# Editing a minibinder against a cytochrome c domain-containing protein

The target is a cytochrome c domain-containing protein from Alphaproteobacteria.

Target sequence: MMRTATIALGAAFLTALAACQPGDAANTVEVDLAGGPRVVAASDIEAGRYIVATSGCNDCHTPMYARTGGAQPPEAEWLKGSPEPHTGPWGTSYGKNLRLTAAANSEDEWVELLSTGSSLPPMPWPSVRNMSDYDKRAIYRYIKSMKGDRGQPAPDPLPAGAAPVAPTD

Starting binder sequence: MSEEERERFRRFFKRFLKQMFDEYGEYFEGLSPEELEEWKKYFKKFYPRFAYRFFRYRYRYYKFKDDDDDFDFAV

Structure prediction before any mutation:
């Protein structure tokens, strides 16, 4: 959904107007949509946090998050990778530590990774590739802004062995 | 959710599952039809939370072209 209804498409004065507007920052910001859709928030870091929280990144890249409905762990422990296995005919995969991935890449390298990446189930790579360039950058900026220990790498994937019985019993 | 919105989600989710199986199809080669159906059931249970988040925040207002109709994962 485009946000053009609030402000005309001009861009030259946006930051000054946003700084002076009372109480409703989302509706007072003109947004250049020539590059595709994007999440608009008070900052790119806040947009990235929103995307992470609403796109399912924590479900697999943060232990306990899905199981507790997002109640645990606190945000300071988000996206450090997970030892929780996802086992199937592909073997076993684990959610990578995204803080380490972001630290190892420039922003442009991160965007390329998310635009062309492929790995193992259950990562929804088709959906990730389809995120706009703006939203991929917002995720990177959020992760790079996170403070504290980045943690350790997630376990390496395991090769296929006996297929898990859970969906086949 | 309105009946129209529920139908849009069904079409979105069918396309989402097709994309997942197209992406990962090599890992399911050689499975019997029964084994494949069990993995389809698993992913029908696993993926809706991700698909609904994408649907709700990014694709809810997209108009979808009529999609490929042979992939049997409709919600």
């Amino acid at each position: 959904m485009m946000r053009t209804a609030t402000i005309a498409l001009g861009a030259a004065f946006l930051t000054a107007l946003a700084a002076c507007q009372p109480g409703d920052a989302a509706n007072t910001v003109e947004v250049d949509l020539a590059g595709g859709p994007r999440v608009v928030a008070a900052s790119d870091i806040e947009a990235g946090r929103y995307i992470v929280a609403t796109s399912g990144c924590n479900d697999c890249h943060t232990p306990m998050y899905a199981r507790t409905g997002g109640a645990q762990p606190p945000e300071a422990e988000w996206l450090k990778g997970s030892p929780e296995p996802h086992t199937g005919p592909w073997g076993t995969s684990y959610g990578k530590n995204l803080r380490l991935t972001a630290a190892a890449n420039s922003e442009d390298e991160w965007v390329e990774l998310l635009s062309t990446g492929s790995s193992l189930p259950p990562m929804p790579w088709p959906s990730v590739r389809n995120m706009s360039d703006y939203d991929k950058r917002a995720i990177y900026r959020y992760i790079k802004s996170m403070k504290g220990d980045r943690g350790q790498p997630a376990p390496d994937p395991l090769p296929a062995g006996a297929a898990p019985v859970a969906p086949t019993d | 959710m309105s009946e129209e919105e529920r139908e849009r989600f069904r079409r979105f989710f069918k396309r989402f599952l097709k994309q997942m199986f197209d992406e990962y199809g090599e890992y399911f080669e050689g499975l019997s039809p029964e084994e494949l159906e069990e993995w389809k059931k698993y992913f029908k249970k696993f993926y809706p939370r991700f698909a609904y988040r994408f649907f709700r925040y990014r694709y809810r207002y997209y108009k979808f072209k009529d999609d490929d109709d042979d992939f049997d994962f409709a919600v």

Every structure and effect described here comes from a model's prediction of the interface, not from measurement.

## Helix 2 and the target's proline-rich loops

Incorporating Y47F and F54Q is predicted to leave affinity about the same. On binder helix 2, Phe47 still lies against target Pro122 but lacks the hydroxyl that hydrogen-bonds to its backbone. Phe54 rests on target Ser127 and Met131, whereas Gln54 only grazes the target. Both losses seem tolerable, but without a gain the starting design remains the parent sequence, on which the next variant is built.

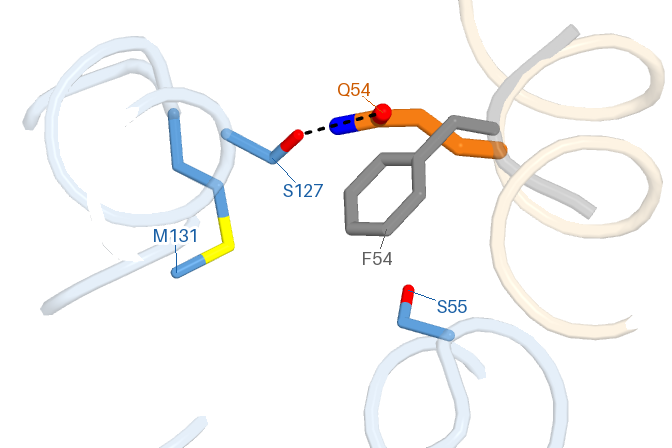
F54Q beside target Ser55, Ser127 and Met131, with the old side chain gray, the new one orange and target residues blue. Here and below, any dashes link polar atoms that lie close in one sampled model; the text counts only contacts that most of the models share.

For E29K, W39Q and Y47F, the model expects binding to hold. Binder loop position 29 has no lasting contact either way. Trp39 spans target Gly88, Pro89, Trp90 and Pro167, while Gln39 reaches only Pro89, and Phe47 again gives up its hydrogen bond. New contacts, including binder Phe46 against target His86, may compensate.

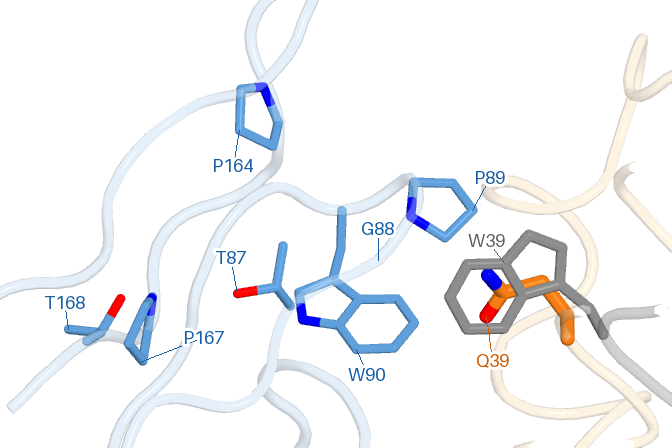
W39Q with target Gly88, Pro89, Trp90 and Pro167.

Y42M with Y47W leaves an about equally good binder in the prediction. Position 42 trades target Pro167 for Trp90 and Pro122 as the binder shifts. Trp47, whose ring NH can donate a hydrogen bond, keeps the link to the target's Pro122 backbone. Position 47 thus appears to accept several aromatic side chains.

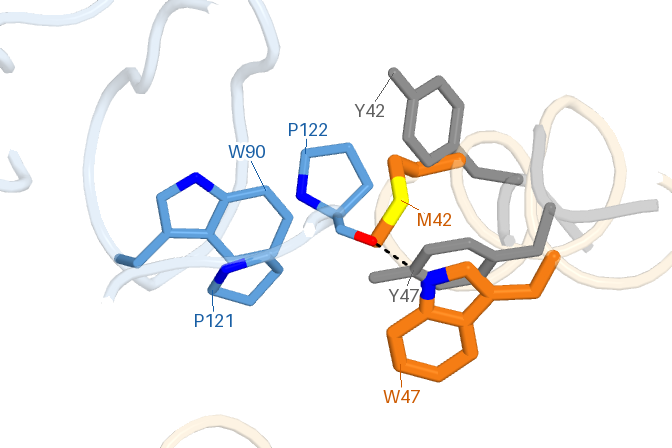
Y42M and Y47W near target Trp90, Pro121 and Pro122, with the old binder overlaid on the new pose.

## Helix 1 and the charged contacts of both helices

Incorporating Y27G, F28V and R53V is expected to reduce affinity sharply, and the model cannot place the binder reliably. In the parent sequence, Tyr27 on helix 1 covers target Trp90, Leu120 and Pro121, Phe28 touches target Pro89, and Arg53 forms a salt bridge with target Asp59. Two rings and a charge disappear together, so no single edit can be blamed.

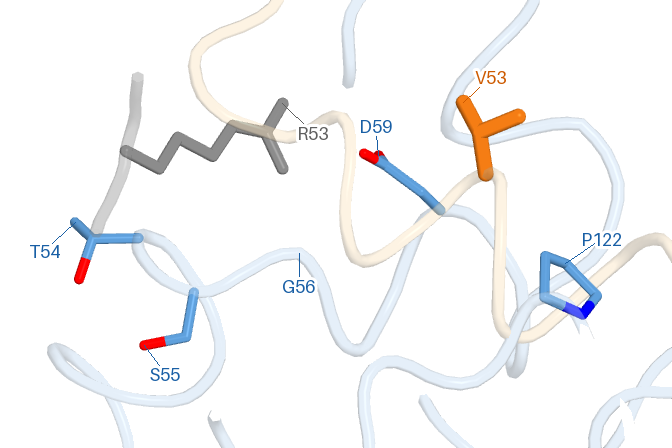
R53V overlaid on the parent pose, near target Thr54, Ser55 and Asp59.

For E23S and Y27W, the model expects binding to fall steeply, with no dependable bound arrangement. Binder Glu23 ordinarily pairs with target Arg129, hydrogen-bonds to Ser118 and leans on Pro126. Serine is short and uncharged, so it probably cannot do this work, and tryptophan may fit poorly in the space of Tyr27.

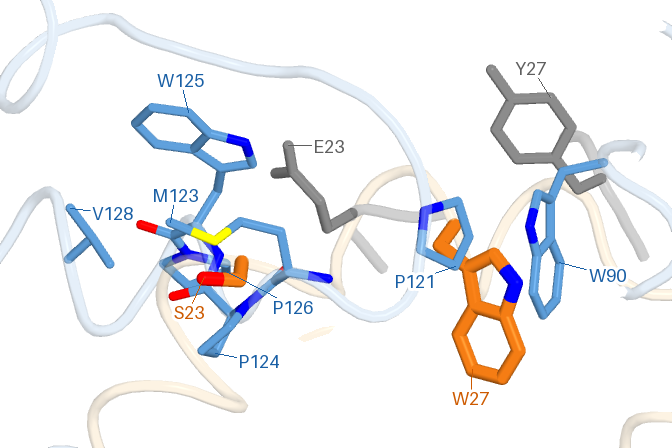
Y27W and E23S overlaid on the parent pose, near target Trp90, Pro121 and Pro126.

M20S with R49Q leaves a much weaker predicted binder whose position is uncertain. Met20 supplies a nonpolar surface for target Pro124 and Pro126, and Arg49 makes another salt bridge to target Asp59. Serine likely covers the proline rings poorly, and glutamine has no charge to offer. Either loss could matter.

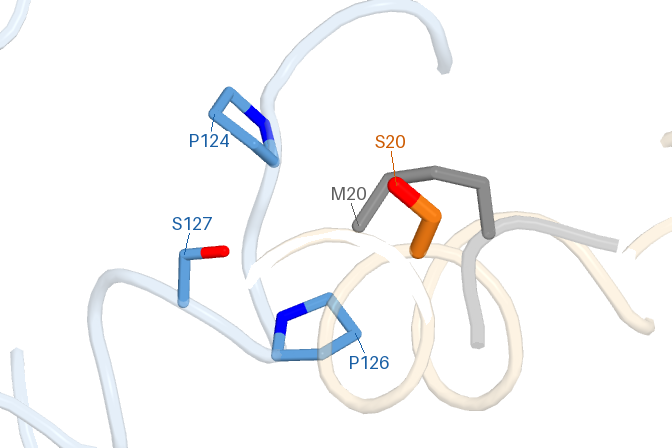
M20S overlaid on the parent pose, near target Pro124, Pro126 and Ser127.

Incorporating K41E and R58G is not expected to alter affinity appreciably. Position 41 on helix 2 has no consistent partner before or after. Gly58 drops the salt bridge from Arg58 to target Asp135, while the binder shifts and its Tyr42 gains a hydrogen bond to the backbone of target Val165. This salt bridge looks dispensable.

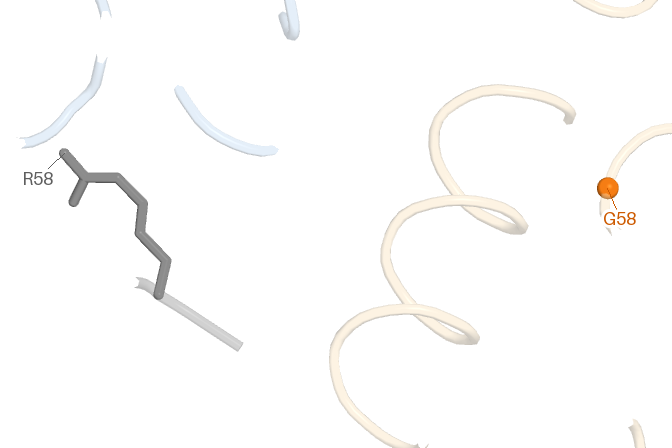
R58G with the old binder overlaid on the new pose and no target residue near enough to draw.

For F28L and F50Y, the model expects binding to fall a long way and finds no convincing placement. Phe28 meets target Pro89, and Phe50 lies over target Gly56 and Asp59. Both edits look conservative, but leucine lacks the flat aromatic face that suits proline, and tyrosine's hydroxyl may crowd a close contact.

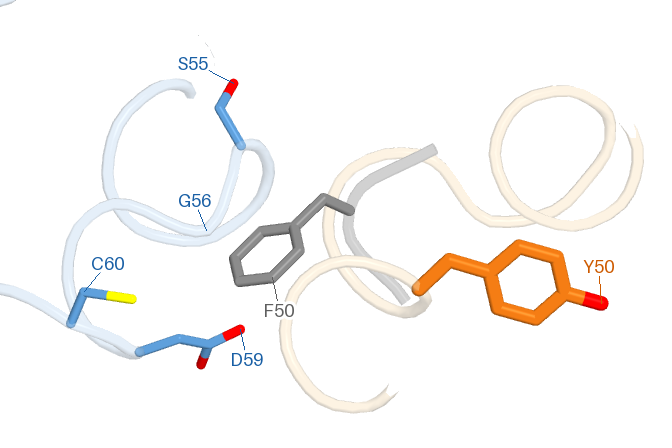
F50Y overlaid on the parent pose, near target Gly56, Asp59 and Cys60.

E23Y with R53L leaves a far weaker binder in the model, again without a trustworthy pose. The edits remove the charges that pair with target Arg129 and Asp59, respectively. Both binder positions have featured in earlier large losses, which suggests that at least one of these salt bridges matters.

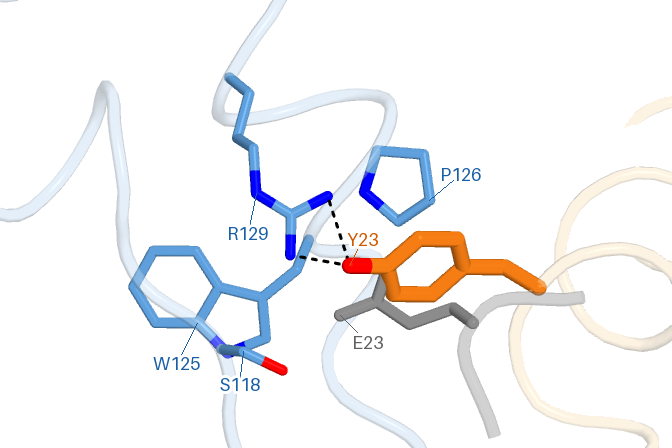
E23Y with target Ser118, Trp125, Pro126 and Arg129.

## The patch around target Ser55 and the flanking loops

Incorporating W39E and F50M is predicted to reduce affinity greatly, leaving the complex unresolved. Met50 replaces the ring over target Gly56 and Asp59, and Glu39 replaces the one across target Pro89 and Trp90. Since glutamine is tolerated at 39, a charge beside those nonpolar rings may be the cost, though the edits are not separated here.

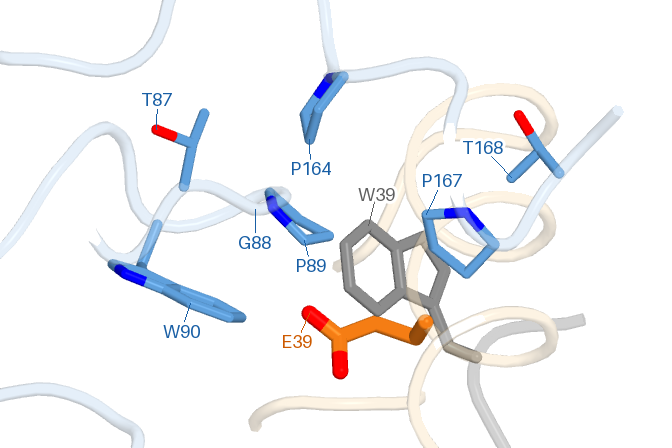
W39E overlaid on the parent pose, near target Pro89, Trp90 and Pro167.

For Q19N and F54Q, the model expects binding to rise, and this variant becomes the parent sequence. The shorter Asn19 on helix 1 keeps its contact with target Pro126. Gln54 exchanges phenylalanine's packing for a hydrogen bond to target Ser127, a natural partner for an amide. F54Q brings neither that bond nor a gain alongside Y47F, so any benefit seems to depend on the accompanying edit.

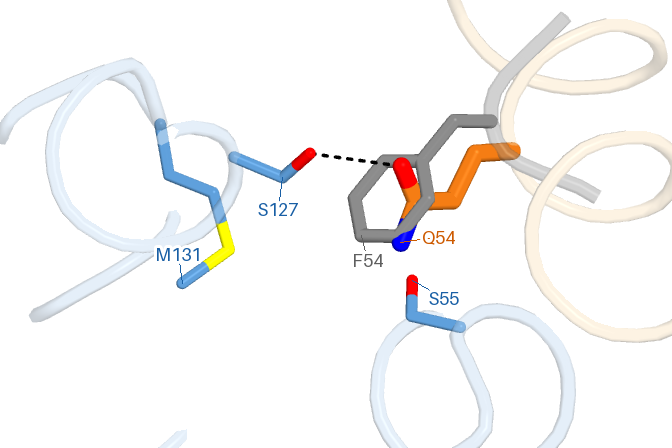
F54Q with target Ser55, Ser127 and Met131.

Combining P48S, F50M and Y62L leaves a stronger predicted binder, and all three edits are carried forward. Met50 keeps the contact with target Gly56 but not Asp59. Binder Gln54 moves its hydrogen bond from target Ser127 to the Ser55 backbone, and binder Phe46 gains target His86. Positions 48 and 62 have no stable target contacts, although removing a proline may steady helix 2. The credit cannot be divided, but methionine is evidently acceptable at 50 here, which casts more suspicion on W39E.

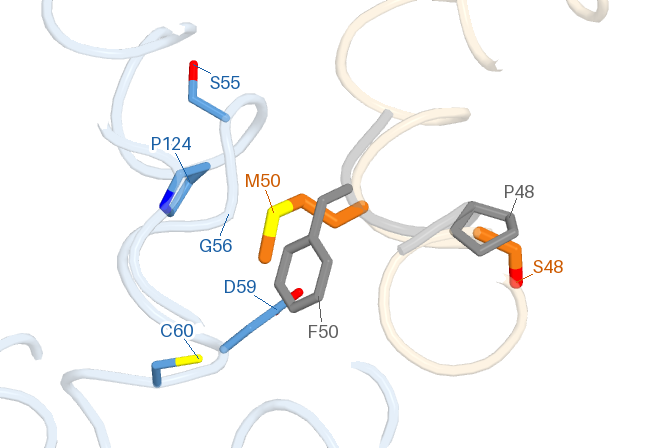
F50M and P48S with target Ser55, Gly56, Asp59 and Pro124.

Incorporating F46L and M50E into this new parent sequence is expected to reduce affinity. Leu46 retains target Pro122 but loses His86. Glu50 touches target Ser55 as well as Gly56, yet it brings a negative charge near target Asp59. Repulsion, the lost ring or both may outweigh the added contact.

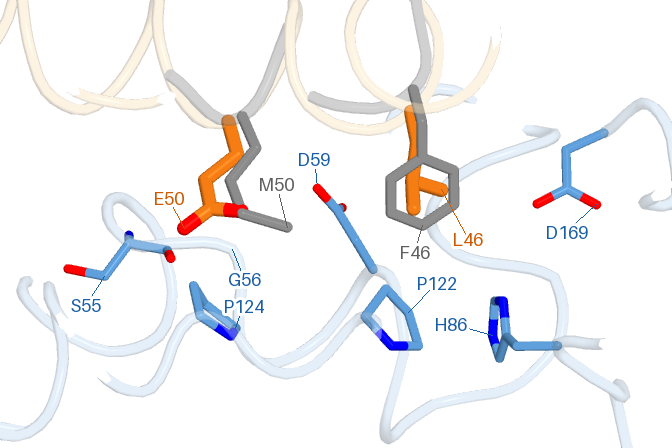
M50E and F46L with target Gly56, Asp59, His86 and Pro122.

For N19Y, E23V and W39F, the model expects binding to fall heavily and settles on no reliable complex. Tyr19 adds bulk where asparagine meets target Pro126, and Phe39 offers a smaller ring to the target loop around Pro89. Val23 cannot pair with target Arg129, a plausible cause given the other variants that lack Glu23.

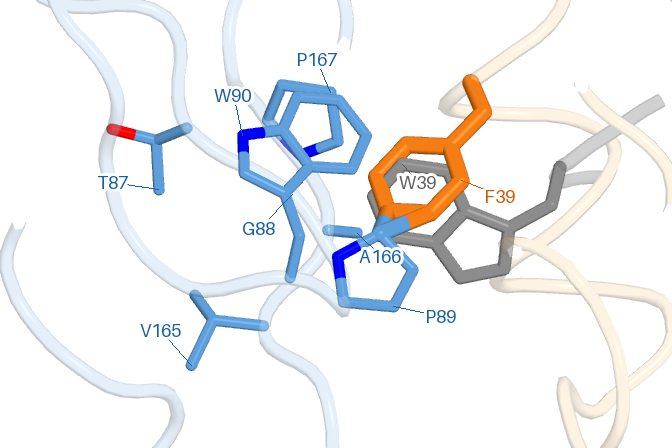
W39F with target Gly88, Pro89, Trp90 and Pro167.

Together, M20L, F28W and R58Q leave a binder of similar modelled strength. Leu20 keeps target Pro124 but loses Pro126, while Trp28 extends from target Pro89 to Trp90. Gln58 gives up the salt bridge to target Asp135, keeps a hydrogen bond to Ser55 and adds one to Thr54. Gains and losses apparently balance, and the edits are not kept.

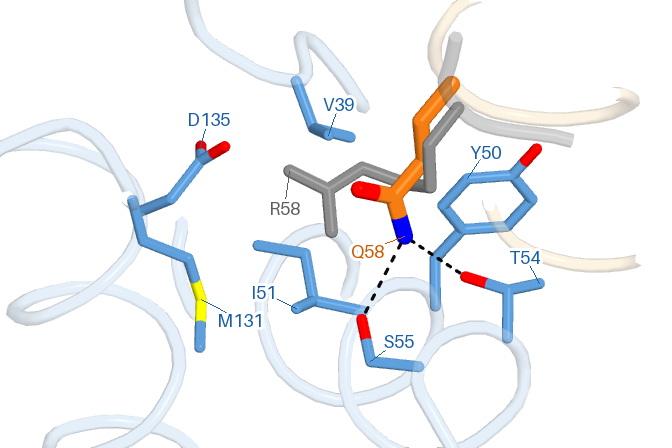
R58Q with target Thr54, Ser55 and Asp135.

Incorporating W39V, R53Q and R58A is predicted to cut affinity severely. Of tryptophan's target partners, Val39 retains only Pro89. Gln53 loses the salt bridge to target Asp59 and merely brushes Thr54, and Ala58 lets go of target Ser55 and Asp135. Other variants tolerate lost contacts at 39 and 58, so Arg53 is the likeliest key, though the losses may also add up.

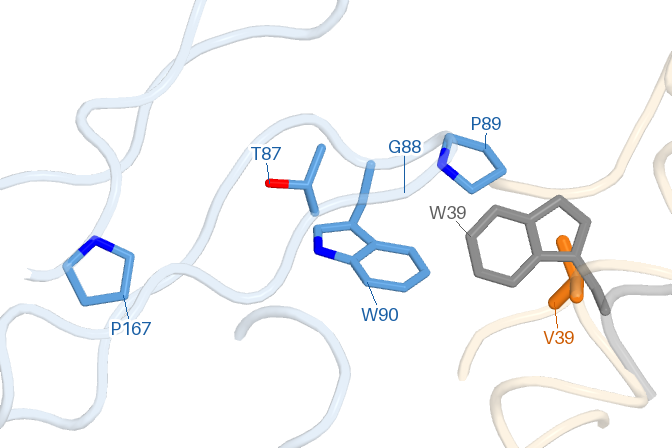
W39V with target Gly88, Pro89, Trp90 and Pro167.

For D22E and K41E, the model expects binding to hold. Neither position 22 on helix 1 nor 41 on helix 2 engages the target consistently, before or after. Elsewhere, binder Trp39 gains a hydrogen bond to the backbone of target Val165, and binder Glu23 loses its bond to target Ser118. The parent sequence stays as it is.

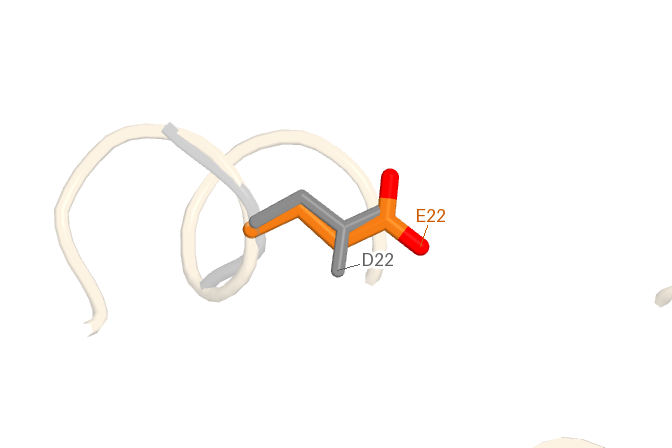
D22E, with no target residue near enough to draw.

## The whole interface

The best design carries Q19N, P48S, F50M, F54Q and Y62L. It has a confidently modelled interface and is predicted to bind far better than the starting design.

Final binder sequence: MSEEERERFRRFFKRFLKNMFDEYGEYFEGLSPEELEEWKKYFKKFYSRMAYRQFRYRYRYLKFKDDDDDFDFAV

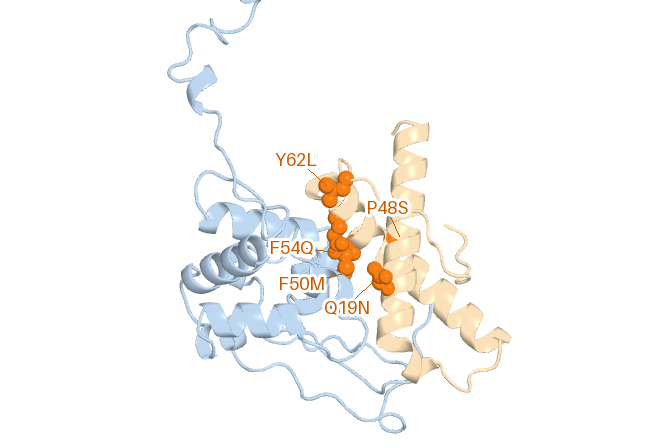
The final complex, with the target pale blue, the binder pale orange and side chains that differ from the start as orange spheres.

The predictions favor nonpolar and aromatic side chains over the target's proline-rich loops. On binder helix 1, that means methionine or leucine at 20, tyrosine at 27 and an aromatic ring at 28. On helix 2, Trp39, Phe46 and an aromatic residue at 47 continue the surface, although glutamine at 39 can be tolerated. Binder Phe16, Tyr24, Phe43 and Tyr57 also contact the target but remain untested.

The predictions also favor keeping binder Glu23 opposite target Arg129 and binder Arg53 opposite target Asp59. Every variant lacking either fares far worse, always alongside other edits, whereas the salt bridge from binder Arg58 can be spared. Near target Ser55 and Gly56, the preferred combination has nonpolar Met50 and hydrogen-bonding Gln54, accompanied elsewhere in the binder by Asn19, Ser48 and Leu62.

With the same caution about combined edits, the predictions argue against serine at binder position 20, glycine or tryptophan at 27, aliphatic side chains at 28 or 46, tyrosine at 50, and a negative charge at 39 or 50.